Design review of a minibinder against UPF0102 protein SAMN06296020_103104

The target was UPF0102 protein SAMN06296020_103104 from Clostridiaceae.

Target sequence: MNQVTGKAGEQAALKHLIENGYQLVHRNYRCRLGEVDLIMRREKMLIFVEVKTRKSTQYGLPRESVTYAKQKKIYQIAQQYIQRYRINHLLFRFDVIEILCKNGEEQINHIENAFFFNG

Starting binder sequence: QSEELEEEADELAELVMEAIIPLIAEFYRENPGANFNIWYEFEVYADEGGELEVDLEIDADVDEEDEEVFERLRERVKRAVEEIVREERRRR

Co-folded model of the target and the binder:
Amino acid sequence: MNQVTGKAGEQAALKHLIENGYQLVHRNYRCRLGEVDLIMRREKMLIFVEVKTRKSTQYGLPRESVTYAKQKKIYQIAQQYIQRYRINHLLFRFDVIEILCKNGEEQINHIENAFFFNG
Amino acid sequence: QSEELEEEADELAELVMEAIIPLIAEFYRENPGANFNIWYEFEVYADEGGELEVDLEIDADVDEEDEEVFERLRERVKRAVEEIVREERRRR
């Protein structure tokens, strides 16, 4: 269940980003610190994207932001990625894409600059 | 000095990344039904003679029908990186 929903949501997020002028750099980037769902580029910006898929029956405020622990993990992965590939000339930022599946339709909420990690 | 070599390695890595990104973007544009994951990894290092080299791997989890299309991308990426390395050596 979660596997199917998560993969479909990730694909929808990627399609949205490409349609909006982003270029795919890495998908499902893994290192020993963890995984980042999508790494995208737009102009001189490198964007690390966390994709969250929600079912229509989830209630309450849809503001479950990325937890502090997850933010720290993504930041550490981003630092390793930048060092690994010697990226010295791009700005970077962290985005969240929420995919809400409602009545067979997908609603995409792209949150730019969703967090800044200030340890 | 090794500081100069590191700066050259940084420049080479940037050139390699700038070559790979648009090739992958072109691939997805030309193959809009493709939803398979393209994965790549490279490292810039100095060989025994002090020349900078790039170790590149690119792969994907593709269905049988897409293997040939992906292999053409792999070859394009490999050639682009090899040309970049060759050009950087010529400039030294």
């Amino acid at each position: 269940m979660n596997q199917v929903t998560g993969k479909a949501g990730e694909q929808a997020a990627l399609k949205h980003l490409i349609e909006n002028g982003y270029q795919l750099v890495h998908r499902n980037y893994r290192c020993r610190l963890g995984e980042v769902d999508l790494i995208m580029r737009r102009e001189k910006m490198l964007i690390f994207v966390e994709v969250k898929t929600r079912k229509s029956t989830q209630y309450g405020l849809p503001r479950e932001s990325v937890t502090y622990a997850k933010q720290k993990k993504i930041y550490q992965i981003a630092q390793q990625y930048i060092q690994r590939y010697r990226i010295n000339h791009l700005l970077f930022r962290f985005d969240v894409i929420e995919i809400l599946c409602k009545n067979g339709e997908e609603q995409i909420n792209h949150i730019e600059n969703a967090f800044f990690f200030n340890g | 000095q090794s500081e100069e070599l590191e700066e050259e390695a940084d420049e080479l890595a940037e050139l390699v990344m700038e070559a790979i990104i648009p090739l992958i973007a072109e691939f997805y544009r030309e193959n809009p039904g493709a939803n398979f994951n393209i994965w790549y990894e490279f490292e810039v290092y100095a060989d025994e003679g002090g020349e900078l080299e790039v170790d590149l791997e690119i792969d994907a989890d593709v269905d049988e029908e897409d293997e040939e299309v992906f292999e053409r991308l792999r070859e394009r990426v490999k050639r682009a990186v090899e040309e970049i390395v060759r050009e950087e050596r010529r400039r030294r």

All structures and binding effects described here were computed rather than measured, and would need testing by experiment.

1. Swapped into the starting design, the first baseline, M17W, N37Y and E43I severely impaired predicted binding. In the binder, M17 on helix 1 had rested against target Y85, loop residue N37 against target R27, and E43 on strand 1 had grazed target R84. The variant could not be placed reliably on the target. Tryptophan may have been too bulky at position 17, but its effect was not isolated.

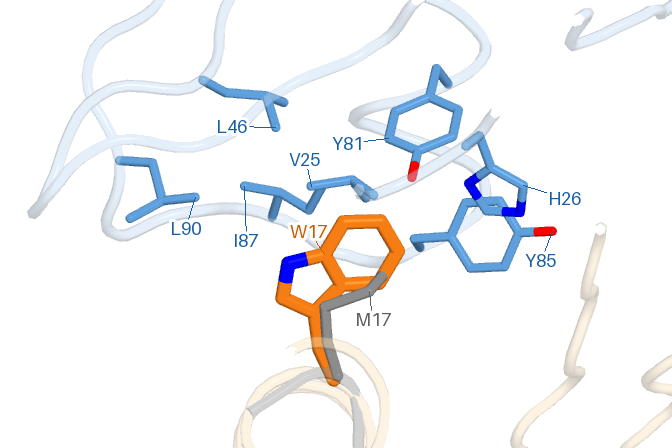
Binder mutation M17W overlaid on the baseline pose near target Y81, Y85 and I87, with the old side chain gray, the new one orange and target residues blue. Throughout, dashed lines are the polar contacts of just the one model drawn; the text follows the consensus of the predictions, so the two can differ.

2. The E6Q, A34M and Y40F variant's predicted affinity fell sharply. Binder E6 had formed a salt bridge with target R86, and A34 had brushed target Q11. Binder Y40 had lain against target V25 and H26, hydrogen bonding to both. No dependable pose emerged, so the loss of the charge and of the tyrosine hydroxyl remained only possible causes.

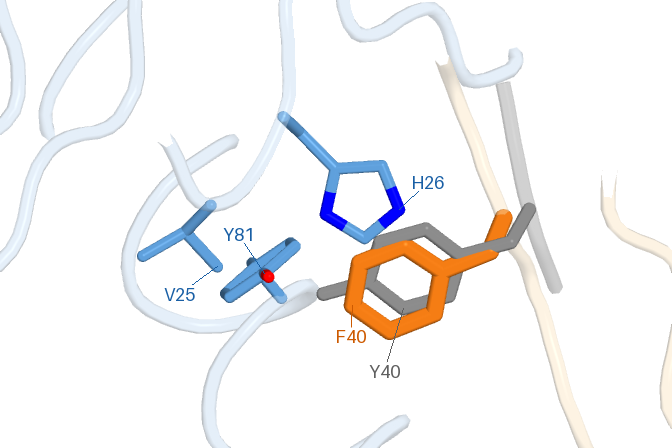
Binder mutation Y40F overlaid on the baseline pose, with target V25, H26 and Y81.

3. The binder with E14K, M17R and Y40L was predicted to underperform the baseline by a wide margin. Binder E14 had hydrogen bonded to target H89, while M17 and Y40 had covered target Y85, V25 and H26. The new binding mode was uncertain. Added positive charge plausibly suited this arginine-rich site poorly, and leucine lacked the flat ring of tyrosine.

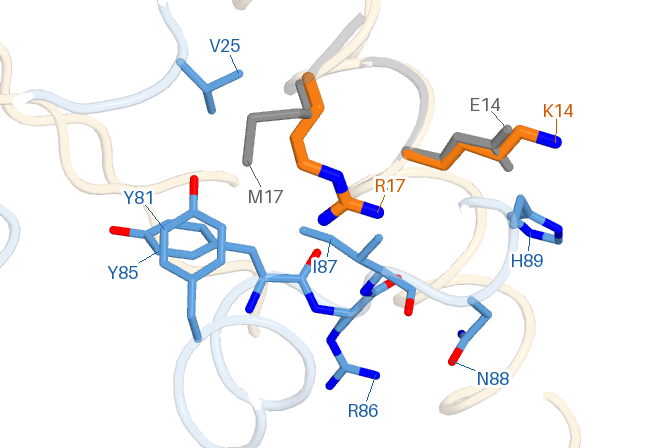
Binder mutations M17R and E14K overlaid on the baseline pose, near target Y85, R86 and H89.

4. Introduced into the baseline, A13N, E41D and E43L weakened modelled binding. Binder A13 had sat against target R86, E41 had formed a salt bridge with target R84, and E43 had skimmed that same arginine. A shorter acid or a polar replacement for alanine might have fitted less well, but without a trustworthy pose the cause stayed open.

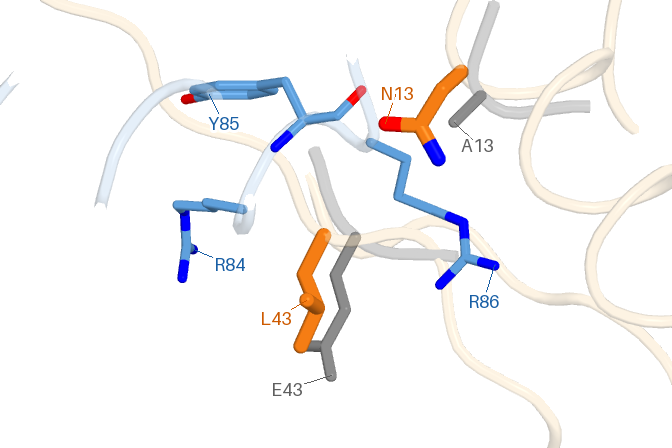
Binder mutations A13N and E43L, with target R84, Y85 and R86.

5. The E14Q, I21M and P22L variant's computed affinity dropped steeply. Binder E14 had engaged target H89, I21 had nestled against target Q23 and V25, and P22 had made no lasting contact. The variant's placement was unresolved. Flexible methionine may have replaced branched isoleucine poorly, or removing proline may have reshaped helix 1.

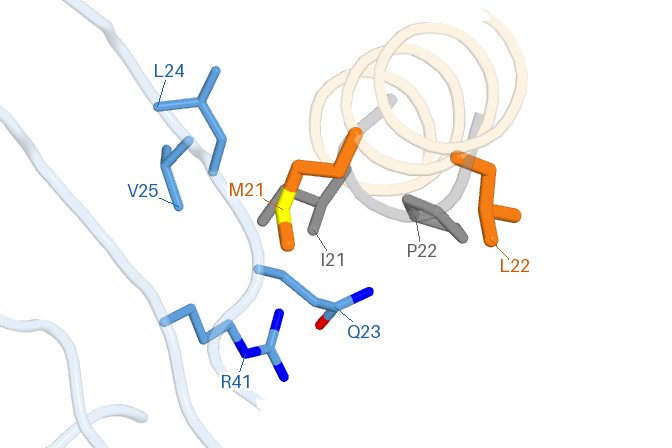
Binder mutations I21M and P22L, with target Q23, L24, V25 and R41.

6. The binder with N37A, Y40M and F42Q fell far short of the baseline in predicted binding. Binder N37 had touched target R27. On strand 1, Y40 and F42 had made backbone hydrogen bonds to target H26 and R84, and had leaned on target V25 and Y85, respectively. No convincing complex resulted, perhaps because the strand lost both aromatic rings at once.

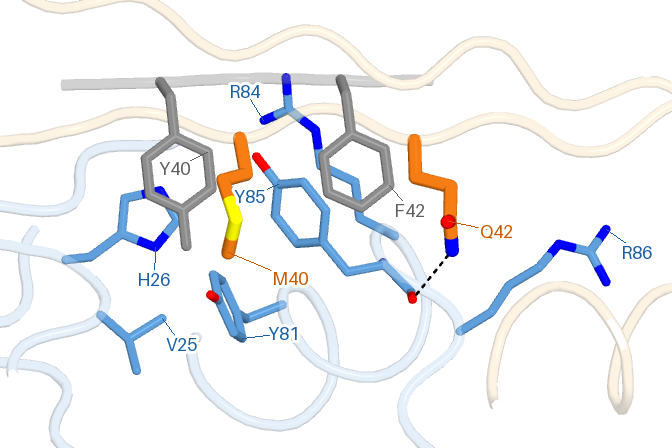
Binder mutations Y40M and F42Q, near target V25, H26, R84 and Y85.

7. Swapped into the baseline, N35D, Y40W and E67R boosted predicted binding. Binder W40 kept the tyrosine's hydrogen bonds and packing with target V25 and H26, and also reached target Y85. Loop position 35 traded its contact with target Q11 for a faint one with target R27, while position 67 on helix 2 stayed off the interface. The broader indole ring offered a plausible explanation, though it was not tested alone. All three mutations entered the baseline.

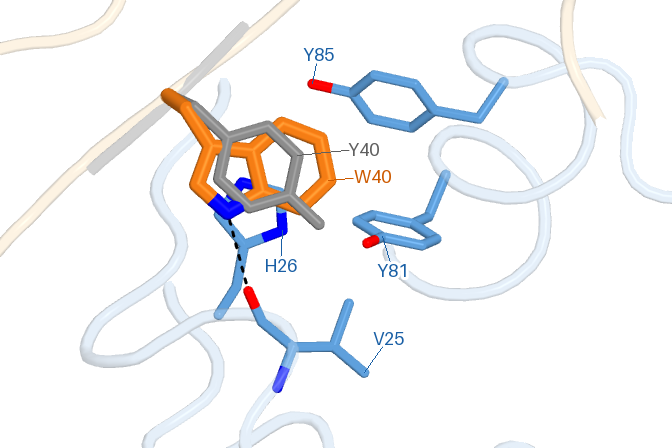
Binder mutation Y40W, with target V25, H26, Y81 and Y85.

8. The D10N, E18D and E43R variant's predicted affinity decreased. Binder D10 had made a salt bridge with target R86 and a hydrogen bond to target N88. Neutral N10 still touched and hydrogen bonded to the arginine, but lost both original interactions. Binder D18 preserved the salt bridge to target R41, and position 43 had no stable contact before or after. The contacts thus pointed toward position 10, without proving it responsible.

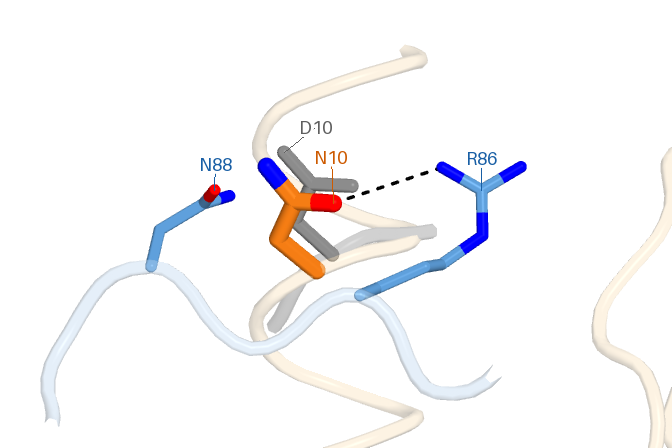
Binder mutation D10N, with target R86 and N88.

9. The binder with I21K, A25S and W40Y was computed to bind far more weakly than the baseline. Binder I21 and A25 had both met target Q23, I21 also met target V25, and W40 had spanned target V25, H26 and Y85. The variant had no reliable pose. Since tyrosine had supported one in the starting design, a charged lysine beside nonpolar target V25 was a reasonable suspect.

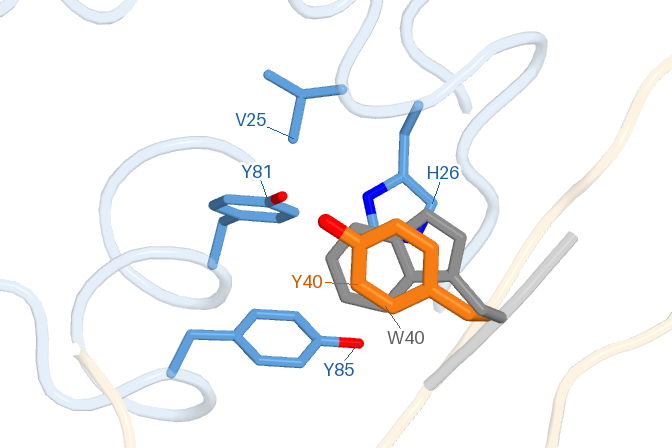
Binder mutation W40Y overlaid on the baseline pose, with target V25, H26, Y81 and Y85.

10. Placed alone in the baseline, A9L strengthened predicted binding. Both alanine and leucine at this helix 1 position lay against target R86, so no new partner was gained. The larger side chain probably covered more of the arginine's nonpolar stem, complementing the binder acids that paired with its charged tip. L9 was carried forward.

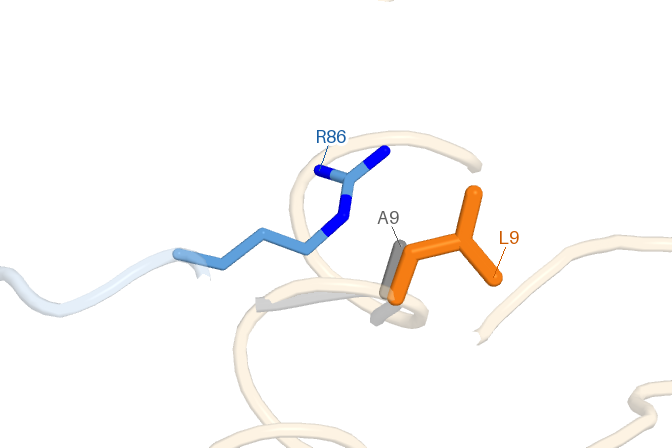
Binder mutation A9L, with target R86.

11. The E14Q, E18F and F42L variant's modelled affinity decreased greatly. Binder E14 had rested on target H89, E18 had paired with target R41, and F42 had contacted target Y85. Phenylalanine could not replace the salt bridge at position 18, which may have mattered, but the pose was too uncertain to separate the mutations.

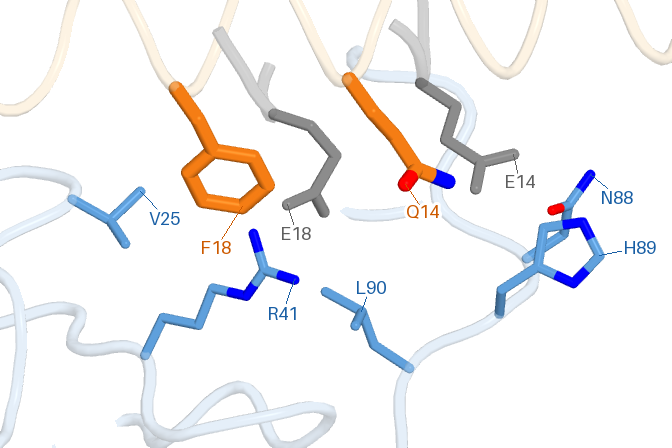
Binder mutations E18F and E14Q, near target V25, R41 and H89.

12. The binder with F42A alone trailed the baseline badly in predicted binding. The phenylalanine had packed against target Y85, which alanine scarcely reached. Binder W40 also lost its packing with target V25 and gained a backbone hydrogen bond to target Y85. In this background, removing the ring apparently altered how strand 1 sat on the target, and the new bond did not make up for it.

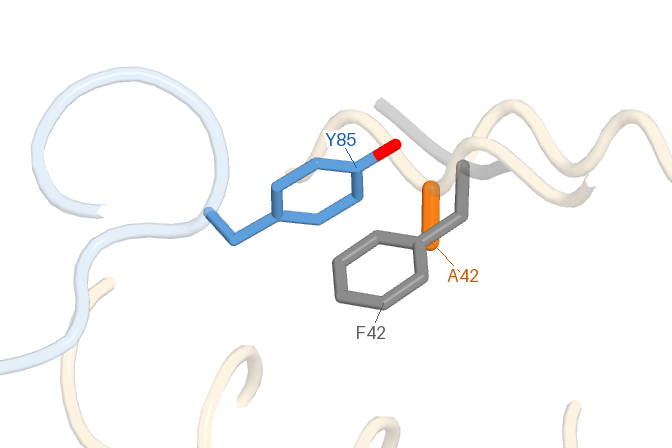
Binder mutation F42A, with target Y85.

13. Swapped into the baseline, R76K left predicted binding essentially unaltered. Neither side chain at this helix 2 position made a persistent target contact, and the positive charge was conserved, consistent with the neutral result. The mutation was not kept.

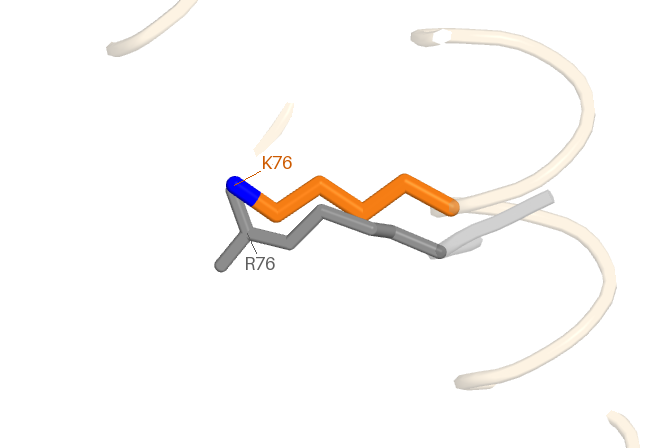
Binder mutation R76K, with no target residue near enough to be drawn.

14. The L9A, D10F and F42S variant's expected affinity was much lower. Binder L9 and D10 had both engaged target R86, D10 had also bonded to target N88, and F42 had met target Y85. No credible pose remained. Reversing the favorable leucine mutation and removing the neighboring acid probably weakened the hold on target R86, while the share due to serine was unknown.

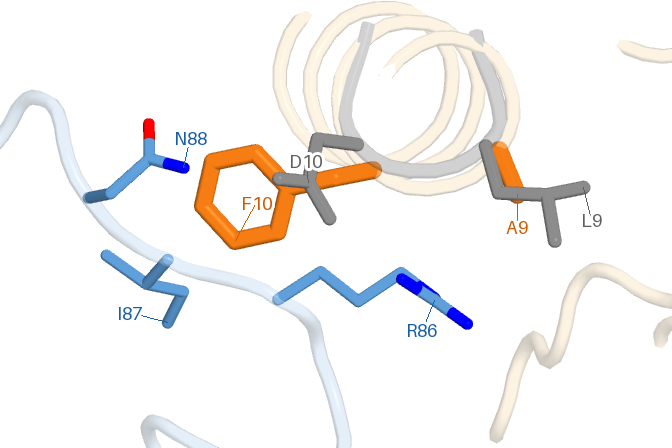
Binder mutations D10F and L9A overlaid on the baseline pose, with target R86, I87 and N88.

15. The binder with L9H, I21F and D35Y greatly underperformed the baseline in the predictions. Binder L9 had covered target R86, I21 had fitted against target Q23, V25 and R41, and D35 had lightly touched target Q11 and R27. The incoming rings may have crowded the interface, but the variant's position was too doubtful to tell.

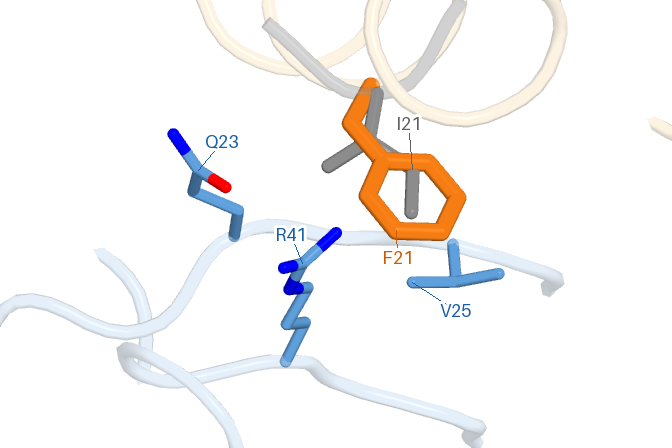
Binder mutation I21F, with target Q23, V25 and R41.

16. Added to the baseline, A13M, P22K and E41D impaired computed binding. Binder M13 reached target Y85 as well as R86, and D41 kept the salt bridge to target R84 while adding a hydrogen bond to target Y85. However, position 22 lost its slight contact with target Q23, and binder L9, E14 and I21 came away from target R86, H89 and R41, respectively. The local gains seemed to cost the fit along helix 1.

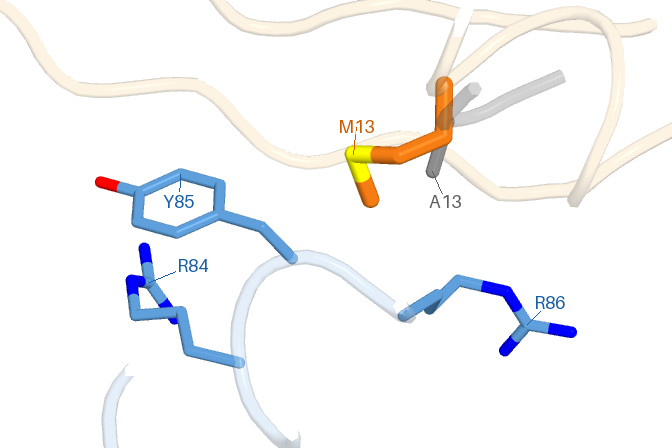
Binder mutation A13M, with target R84, Y85 and R86.

17. The I24M, G50N and D61E variant's predicted affinity increased. Position 24 on helix 1 only grazed target L24 with either side chain, and positions 50 and 61 on strand 2 had no steady target partner before or after. The contacts did not explain the gain. All three mutations joined the baseline.

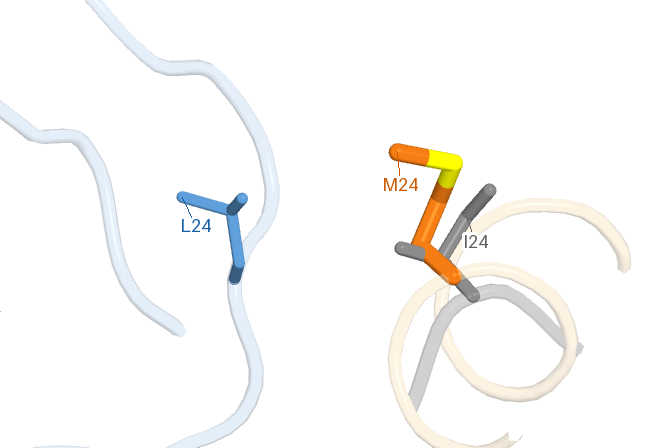
Binder mutation I24M, with target L24.

18. The binder with P22A, G33N and F42A was predicted to outbind the baseline. Position 22 gave up a marginal contact with target Q23, and A42 again hardly reached target Y85. In the loop, N33 hydrogen bonded to target K15, where glycine had made no stable contact, and binder A34 gained a backbone hydrogen bond to target Q11. Binder M17 and M24 also settled against target Y81 and L24, respectively. Since F42A alone had been strongly unfavorable, the new loop contacts, a helix freed of proline or the mutations from variant 17 may have compensated. All three mutations were kept.

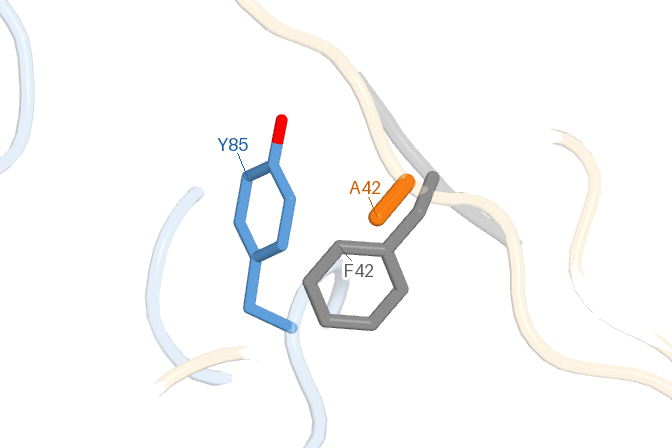
Binder mutation F42A, shown beside target Y85.

Variant 18 was the best design overall, with a confidently modelled interface and far better predicted binding than the start. It carried A9L, P22A, I24M, G33N, N35D, Y40W, F42A, G50N, D61E and E67R.

Final binder sequence: QSEELEEELDELAELVMEAIIALMAEFYRENPNADFNIWWEAEVYADEGNELEVDLEIDAEVDEEDREVFERLRERVKRAVEEIVREERRRR

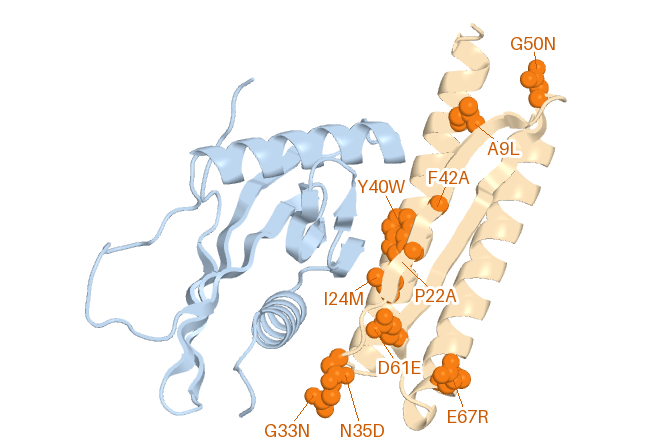
The whole final complex, with the target pale blue, the binder pale orange and side chains that differ from the start as orange spheres.

The predictions favored a binder that met the target's arginines with acids: E6 and D10 at target R86, E18 at target R41, and E41 at target R84. Nonpolar packing beside target R86 also helped, with leucine at binder position 9, the only gain isolated to one mutation, alongside a small alanine at 13.

For the patch around target L24, V25, Y81 and Y85, the favored design used hydrophobic M17, I21, M24 and Y28 on helix 1. Its strand 1 supplied a large aromatic, W40, which hydrogen bonded to target V25 and H26. At the margins, binder E14 met target H89, and polar loop residues N33, D35 and N37 met target K15, Q11 and R27.

The predictions disfavored variants that removed the salt-bridging acids, put positive charge at binder positions 14, 17 or 21, placed rings at 17 or 21, or shrank position 40, although this evidence all came from combined mutations. They also argued against trimming binder F42 on its own, since its ring proved dispensable only in a design that gained contacts elsewhere.